Researcher: A tryptophan sits among the helices that form the binding site of our target, a bacterial carboxymuconolactone decarboxylase-like domain-containing protein. We start from a 69-residue minibinder.

Target: MSNAFEFKNCPYPIREDIQTEYGNFWERLSRPGSWWTGKERVAIAEESRAALACEHCIQRKEALSPNSVAGEHQTVTDLPEAAVDAVHRIITDQTRITRQWVEGLPEQGISTEAYVELTGIVVCVFSIDEFHRALGLEIEPLPEPQSGSPDHYRPPQAESGAGFVPMLPREGLTGKEADLWPGGRSANVIRALSLVPAAVKDWLAVSSAQYLPVTAMGNYVKHEGRAINRMQMELVASRVSAINECFY

Starting binder: GITEEDFREFLRELIRAAANGDDDLDDIFDEFFDRYGDDDDDDERRLFKALLIAFAYLYALLINAFRVP

This is the structural model for those sequences.
Amino acid sequence: MSNAFEFKNCPYPIREDIQTEYGNFWERLSRPGSWWTGKERVAIAEESRAALACEHCIQRKEALSPNSVAGEHQTVTDLPEAAVDAVHRIITDQTRITRQWVEGLPEQGISTEAYVELTGIVVCVFSIDEFHRALGLEIEPLPEPQSGSPDHYRPPQAESGAGFVPMLPREGLTGKEADLWPGGRSANVIRALSLVPAAVKDWLAVSSAQYLPVTAMGNYVKHEGRAINRMQMELVASRVSAINECFY
Amino acid sequence: GITEEDFREFLRELIRAAANGDDDLDDIFDEFFDRYGDDDDDDERRLFKALLIAFAYLYALLINAFRVP
């Protein structure tokens, strides 16, 4: 039985921490989550991969309004239609997702918590897949789903805020979420998943694997040793801040 | 040399391109590192490029799905 992310067909070495954290995420993906079963979570990942070839999504992206295009997705799973549509929008048309559309999902049978968990899966899978594509590698086969029921956990400190969904406060977390993010304070980007704390943990773990240590950055740009090292350290400290400055 | 502000600007450009659905992330990376780097065939440079592109999408999709500030 082969392990995930062995990179056997990669002609250059892949850091062991990347293999470990991607493999750990695959294992967590296969398990029941808070709001989706393991089978449904793997299906969400399958739909995220299929979305790039969906003819309905191609036509919708060309339209002036994404809500005015008739038709059905070329779905590859048994997920509810609203979940398939959500996955496909995040992959193919995320710049046109609106508050009104997100707030309408519960009427279509997709709770806000389920949307948050679904989004966390899509984002992490797409990021891992784009790592493979950037290296010219085949994307990793999805794991076999594990049985079990979701725990339906919603953290008690969740509050309405600036984004499209409720989130935990930036700081002052107590109880099960007391240590959810490093340093005791989070920016809005990391908070975005906090309605489903396990999704925050997944995102942080994948993010940590995609961090380059300061010494590795210096090796890529030999003329810039000390300055490059400082920039790598500042990249970790500033990555959420840079996103906030760029997009709001 | 590369300054902290140069690298922050590069990162913002990369993440903005990912968030806009642009498919030129490779070119953004290569232009920055051709300006400041020695070798564009290095396996470590290829790995760094792949990690930064993956990182940009990890943020960009999340921002757009929830429209956080």

Modeller: That tryptophan is the target's W203, which faces the binder's third helix. All structures here are computer models, and the binding effects are predicted from their interfaces, not measured. Each design is compared with the parent, the best so far. Substituted residues are always the binder's, and the partners they touch are the target's.

Researcher: Take R to Y at position 46 with Y to F at position 57, both in the third helix. R46 rests on Y12, and Y57 on F126 and E130. Is the pair likely to strengthen binding?

Modeller: No, it probably weakens it. Both new rings keep the same partners, though the binder's L61 loses I90. The lost charge or the lost hydroxyl could matter, but the contacts do not say which.

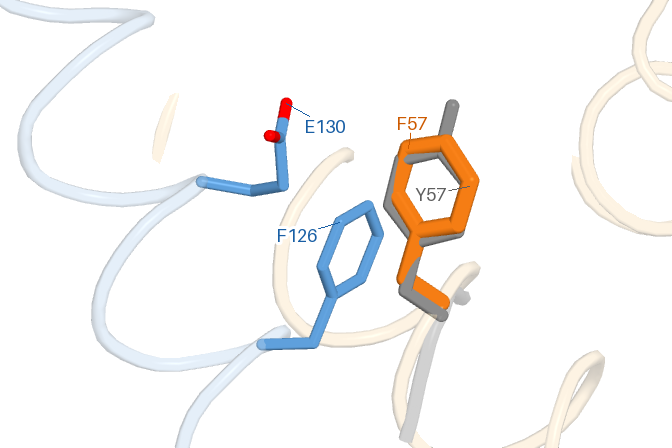
Y to F at position 57 beside F126 and E130, with the old side chain gray, the new one orange and target residues blue. Only one of the repeated predictions is pictured each time, with dashes for its possible hydrogen bonds; the text counts only contacts that most of the models share.

Researcher: Next, R to L at position 46 with F to W at position 66. Besides R46 on Y12, this concerns a ring nestled among Y115, V116, T119, V165, A192 and L193, whose backbone hydrogen-bonds to F164. How would you categorise the prediction?

Modeller: Affinity-reducing. L46 adds L135, but the pose shifts. W66 lies against M167, N188, V189, A192 and F247, bonding to the backbone of N188 instead of F164. The larger ring may not fit the original pocket, although both substitutions could contribute.

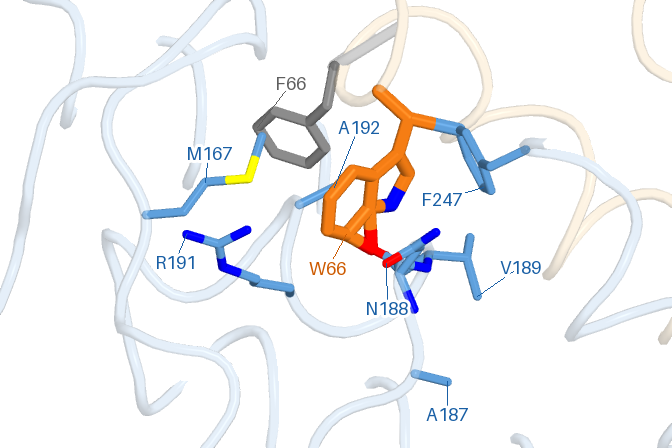
F to W at position 66 near M167, N188, V189 and F247, with the old binder laid onto the new pose.

Researcher: E44, in the third helix, has no lasting contact with the target. True or false: E to A at position 44 strengthens predicted binding.

Modeller: False; it is essentially unchanged. A44 makes no lasting contact either, so this side chain seems to contribute little.

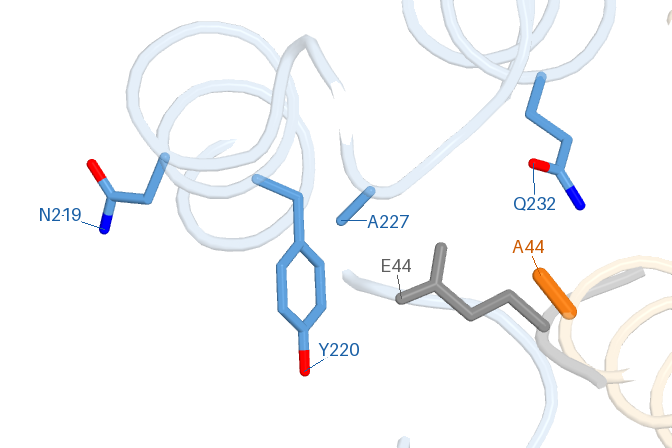
E to A at position 44, near Y220 and Q232.

Researcher: I15 in the first helix leans on F247, and F48 in the third grazes Y220. What is the predicted verdict on I to L at position 15 with F to V at position 48?

Modeller: Neutral. Neither replacement holds a contact, and the binder's Y59 and L61 lose W203 and V123 respectively. Those contacts appear dispensable in this pose.

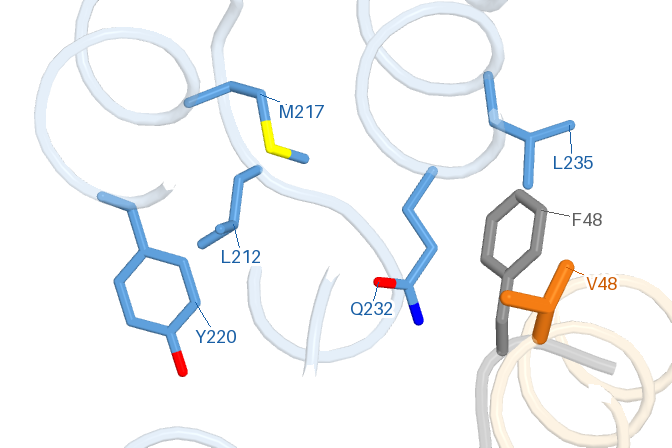
F to V at position 48, near L212, M217 and Y220.

Researcher: Now Y to N at position 57 alone, replacing the ring that lies on F126 and E130. For modelled binding, is that an upgrade or a downgrade?

Modeller: A downgrade. N57 keeps F126 but loses E130, and a small amide probably covers this surface less well. Since the earlier design with F57 also fell behind, a ring alone may not suffice, though that design had another substitution.

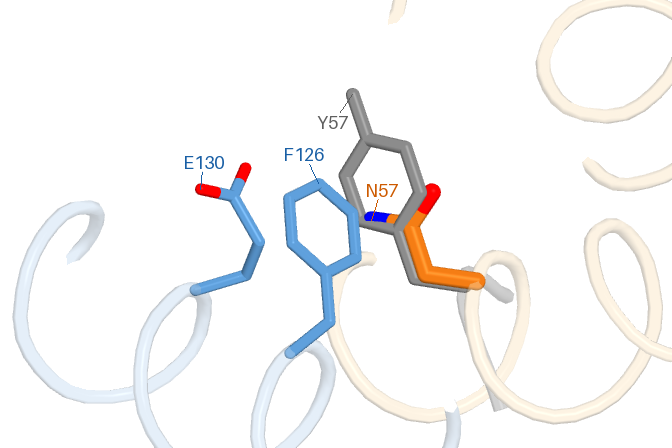
Y to N at position 57, beside F126 and E130.

Researcher: In the first helix, R12 sits against C246 and N20 just brushes T95. Are R to Q at position 12 and N to D at position 20 likely to strengthen binding?

Modeller: No, they are probably neutral. Q12 only skims C246, and D20 still brushes T95. These peripheral positions seem to tolerate a shift toward negative charge.

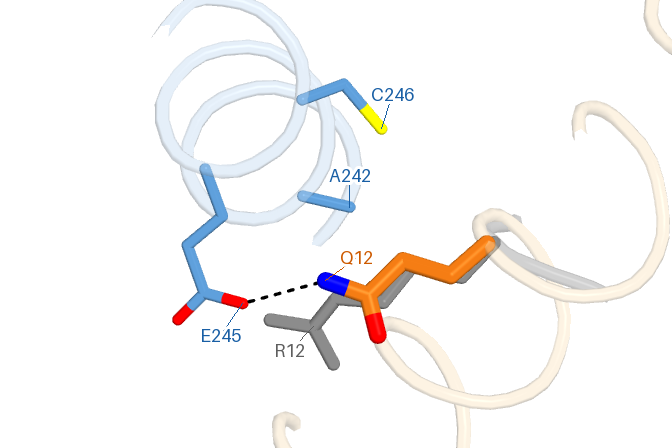
R to Q at position 12, near E245 and C246.

Researcher: Consider I to L at position 2 with L to R at position 58. I2, in the opening loop, touches I228 and M231. L58, in the third helix, fits among V123, C124, S127, W203, V206 and S207. Which category do you expect?

Modeller: Affinity-reducing. L2 has no lasting partner. R58 hydrogen-bonds to S207 and Q210 but loses C124, V206 and the backbone bond to W203. Burying a charge in a largely nonpolar pocket probably costs more than the new bonds repay, though position 2 may share the blame.

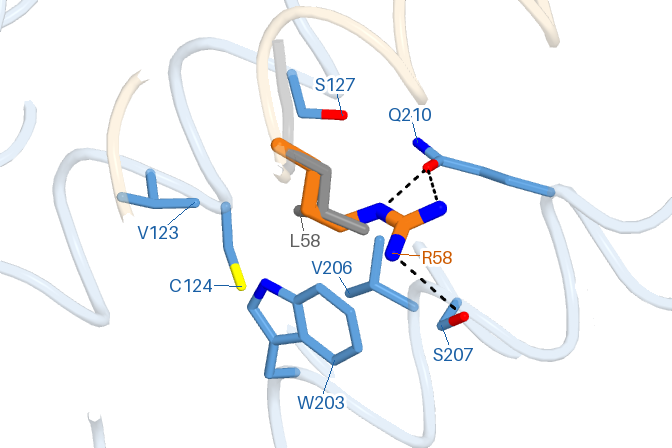
L to R at position 58, among V123, W203, S207 and Q210.

Researcher: Neither E4, in the first helix, nor E44 steadily touches the target. True or false: E to G at position 4 with E to N at position 44 improves computed binding.

Modeller: False; it stays about the same. The G4 backbone hydrogen-bonds to E234, and N44 grazes Y220, V221 and Q232. Such contacts at the rim may gain little over contact with water.

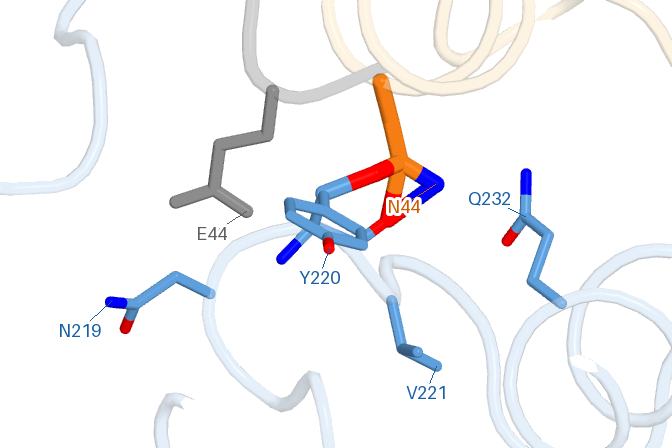
E to N at position 44, near Y220, V221 and Q232.

Researcher: R67, in the closing loop, hydrogen-bonds to the backbones of T95 and I97 and rests on F164. Your predicted verdict on R to G at position 67?

Modeller: Beneficial, and this design becomes the parent. G67 only brushes G163 and F164, but the pose shifts: the binder's F55 gains S207, and its N64 trades packing on T95 for a hydrogen bond to Q94. Removing the side chain may free the loop and let the helix settle better.

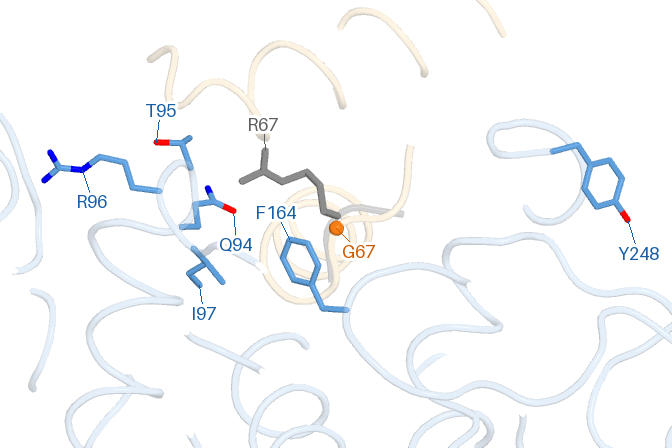
R to G at position 67, near T95, I97 and F164.

Researcher: Y36, in a loop, skims Y220, while Y59 in the third helix meets V189, W203 and F247. Is Y to F at position 36 with Y to T at position 59 a predicted upgrade or downgrade?

Modeller: Neither; a sideways move. F36 has no steady partner, and T59 keeps V189 and F247 without reaching W203. Position 59 apparently can manage without a large ring.

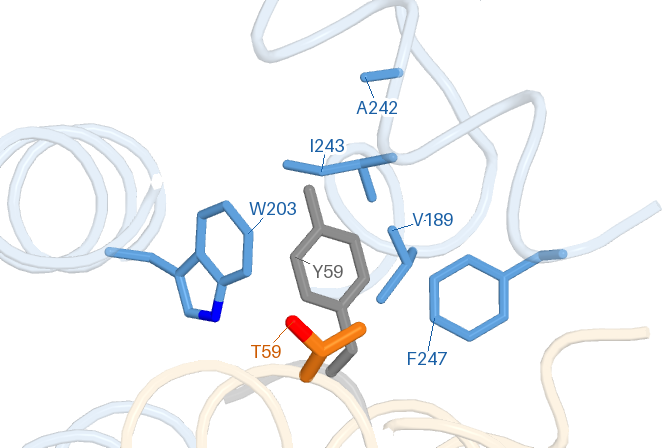
Y to T at position 59, near V189, W203 and F247.

Researcher: F55 lies on S207, Q210 and Y211, a helical turn from L58 in its pocket beside W203. Is F to S at position 55 with L to Q at position 58 likely to strengthen binding?

Modeller: No, it probably weakens it. The pose shifts, and S55 only grazes S127, Q210 and R239. Q58 hydrogen-bonds to Q210 and the W203 backbone but loses C124, S127 and V206. As with arginine, polar bonds seem a poor exchange for nonpolar packing, though the missing ring at 55 could matter as much.

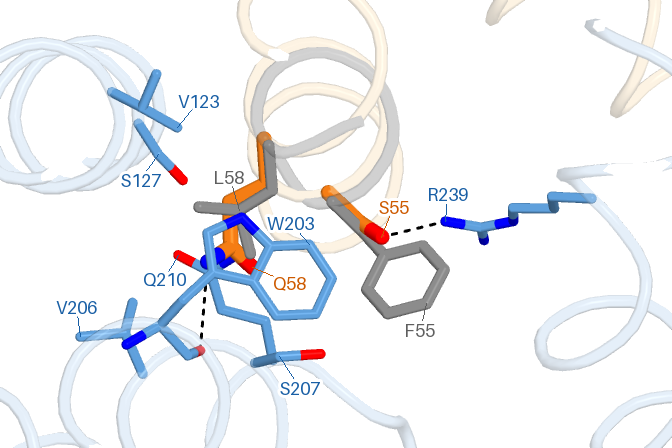
F to S at position 55 and L to Q at position 58, near W203, S207 and Q210.

Researcher: Then categorise the expected effect of L to M at position 58 alone, in that same pocket lined by V123, C124, W203 and V206.

Modeller: Affinity-neutral. M58 keeps all of leucine's partners, including the backbone bond to W203. That suggests the pocket wants nonpolar bulk of about this size, branched or not.

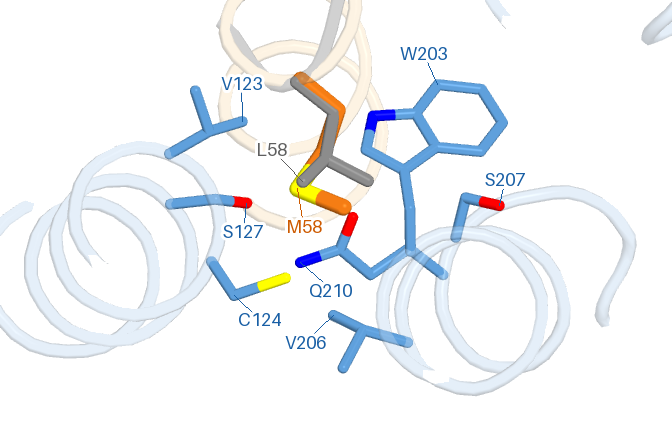
L to M at position 58, among V123, C124, W203 and V206.

Researcher: The parent's G67 lightly touches G163 and F164. True or false: G to D at position 67 strengthens modelled binding.

Modeller: False; it gets weaker. D67 rests on F164, and the binder's E4 reaches R239, but F55 loses S207. Glycine outperforms both a positive and a negative residue here, which points to small size or backbone freedom as its advantage.

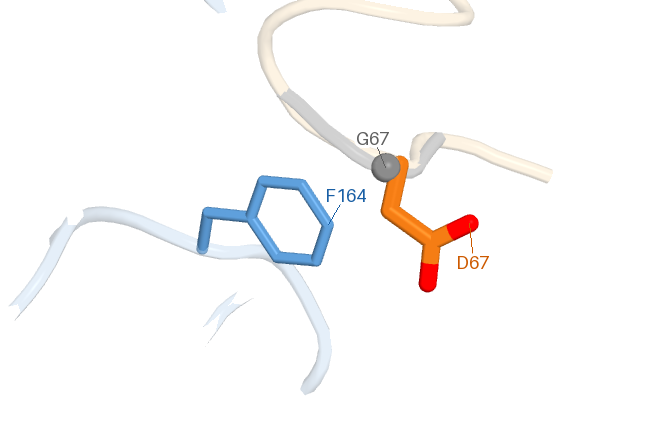
G to D at position 67, beside F164.

Researcher: A50, in the third helix, sits against F131 and L135, and F66 fills the pocket by Y115, V116 and L193. What verdict is predicted for A to L at position 50 with F to E at position 66?

Modeller: Strongly detrimental. No reliable pose emerges, so there are no new contacts to describe. A carboxylate should be costly in that nonpolar pocket, and leucine may crowd position 50, but the effects cannot be separated.

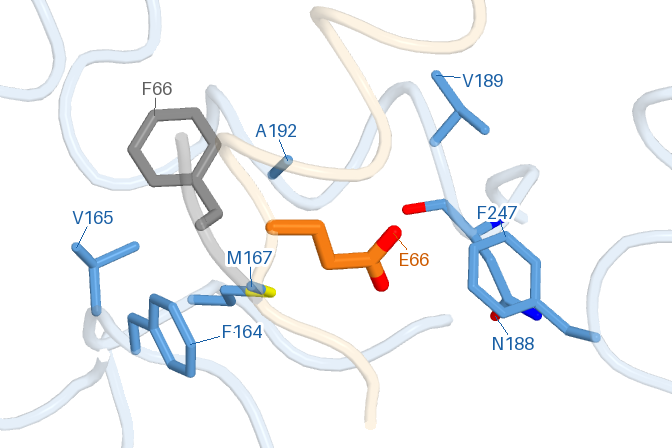
F to E at position 66, near F164, V165 and A192.

Researcher: A54 lies close against S127 and F131, with a backbone hydrogen bond to S127. Y59 touches V189, W203 and F247. Is A to H at position 54 with Y to F at position 59 an expected upgrade or downgrade?

Modeller: A downgrade. F59 keeps its partners, but H54 meets E130 instead. The pose shifts, and the binder's L47 and A50 both lose F131. Histidine is plausibly too large for this close approach, though it is not tested alone.

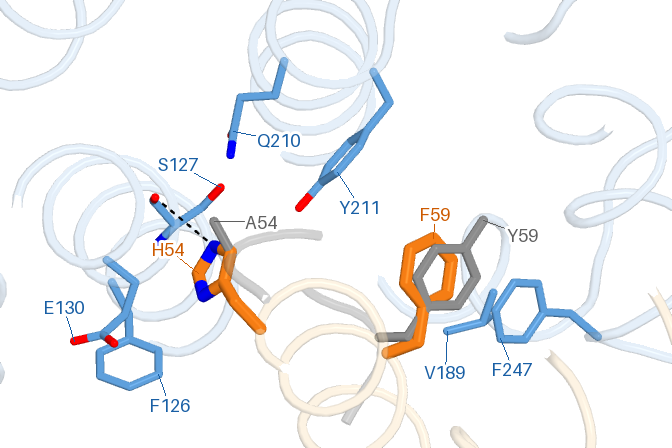
A to H at position 54 and Y to F at position 59, near S127, E130, V189 and F247.

Researcher: In the parent, F7 of the first helix rests on Y211, and L47 of the third on F131. Is F to W at position 7 with L to V at position 47 likely to strengthen binding?

Modeller: Yes, likely, and this becomes the parent. W7 lies on V214 and M217, V47 touches Y12, I14, F131 and L135, and the binder's Y59 gains I243. The broad indole may cover its nonpolar patch well, while the shorter valine may let the helix sit closer. Either could account for the gain.

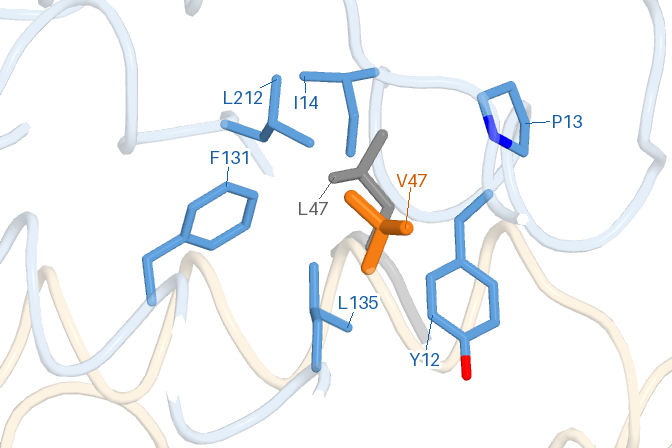
L to V at position 47, among Y12, I14, F131 and L135.

Researcher: L11, in the first helix, leans on Y211. Categorise the prediction for L to H at position 11.

Modeller: Affinity-neutral. H11 keeps Y211 and adds F247, and the binder's W7 gains L212 and P213. However, its R8 loses a salt bridge to E245, and A54 loses packing on S127. The gains and losses may cancel.

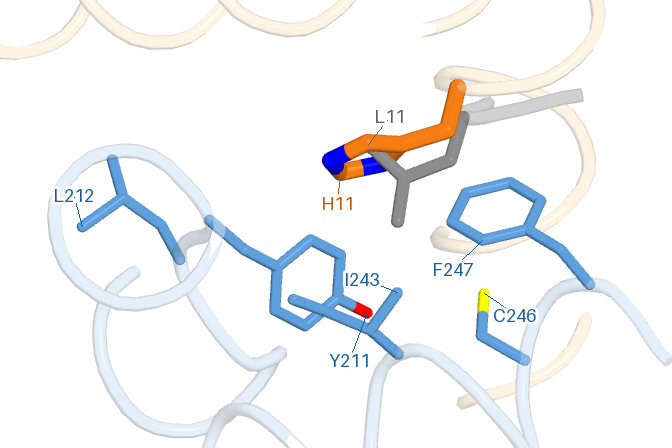
L to H at position 11, near Y211 and F247.

Researcher: I2 now touches V214, and F33 in the second helix touches M217. True or false: I to L at position 2 with F to H at position 33 improves predicted binding.

Modeller: False; it is essentially unchanged. L2 moves to M217, and H33 packs against and hydrogen-bonds to Y220, while the salt bridge from R8 to E245 is lost. This edge seems to accept alternative arrangements.

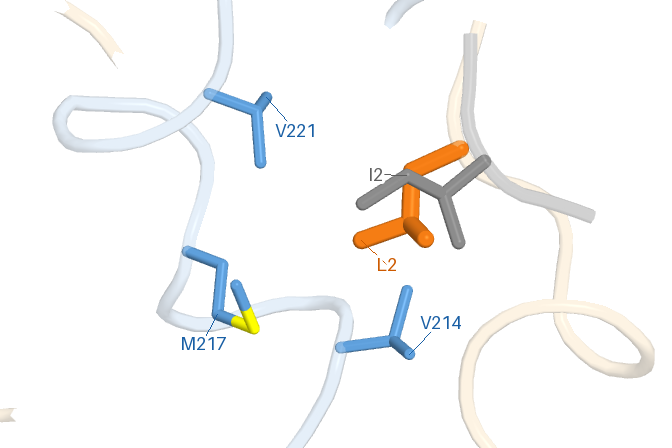
I to L at position 2, near V214 and M217.

Researcher: Which design is best overall?

Modeller: The one carrying F to W at position 7, L to V at position 47 and R to G at position 67. Its interface is confidently modelled, and its predicted binding is far better than that of the start.

Final binder: GITEEDWREFLRELIRAAANGDDDLDDIFDEFFDRYGDDDDDDERRVFKALLIAFAYLYALLINAFGVP

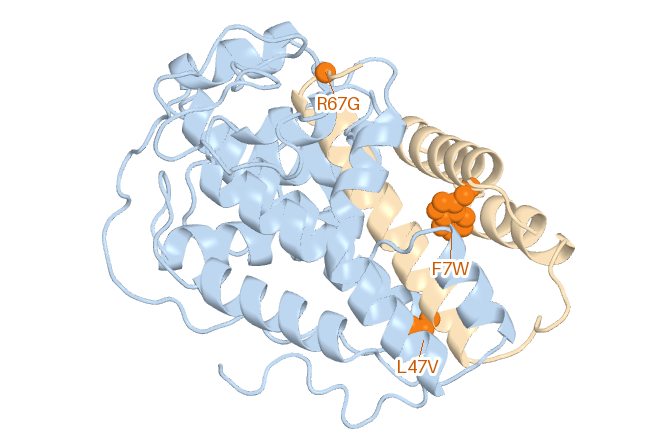
The final complex, with the target pale blue, the binder pale orange and side chains that differ from the start as orange spheres.

Researcher: So what does this target want from a binder?

Modeller: The predictions favor a largely nonpolar third helix that carries the interface. They favor leucine or methionine at binder position 58, beside the target's W203, and phenylalanine at 66, in the pocket by Y115 and L193. The best design also keeps alanines at 50 and 54 against F131, phenylalanine at 55 and tyrosine at 57. Glycine is preferred at 67, and tryptophan at 7 with valine at 47 helps as a pair. Rim positions such as 12, 20 and 44 look tolerant.

They argue against asparagine at 57 and charged side chains at 67. With less certainty, since those substitutions come in pairs, they also argue against polar residues at 55 and 58, tryptophan or glutamate at 66, and bulk at 50 or 54.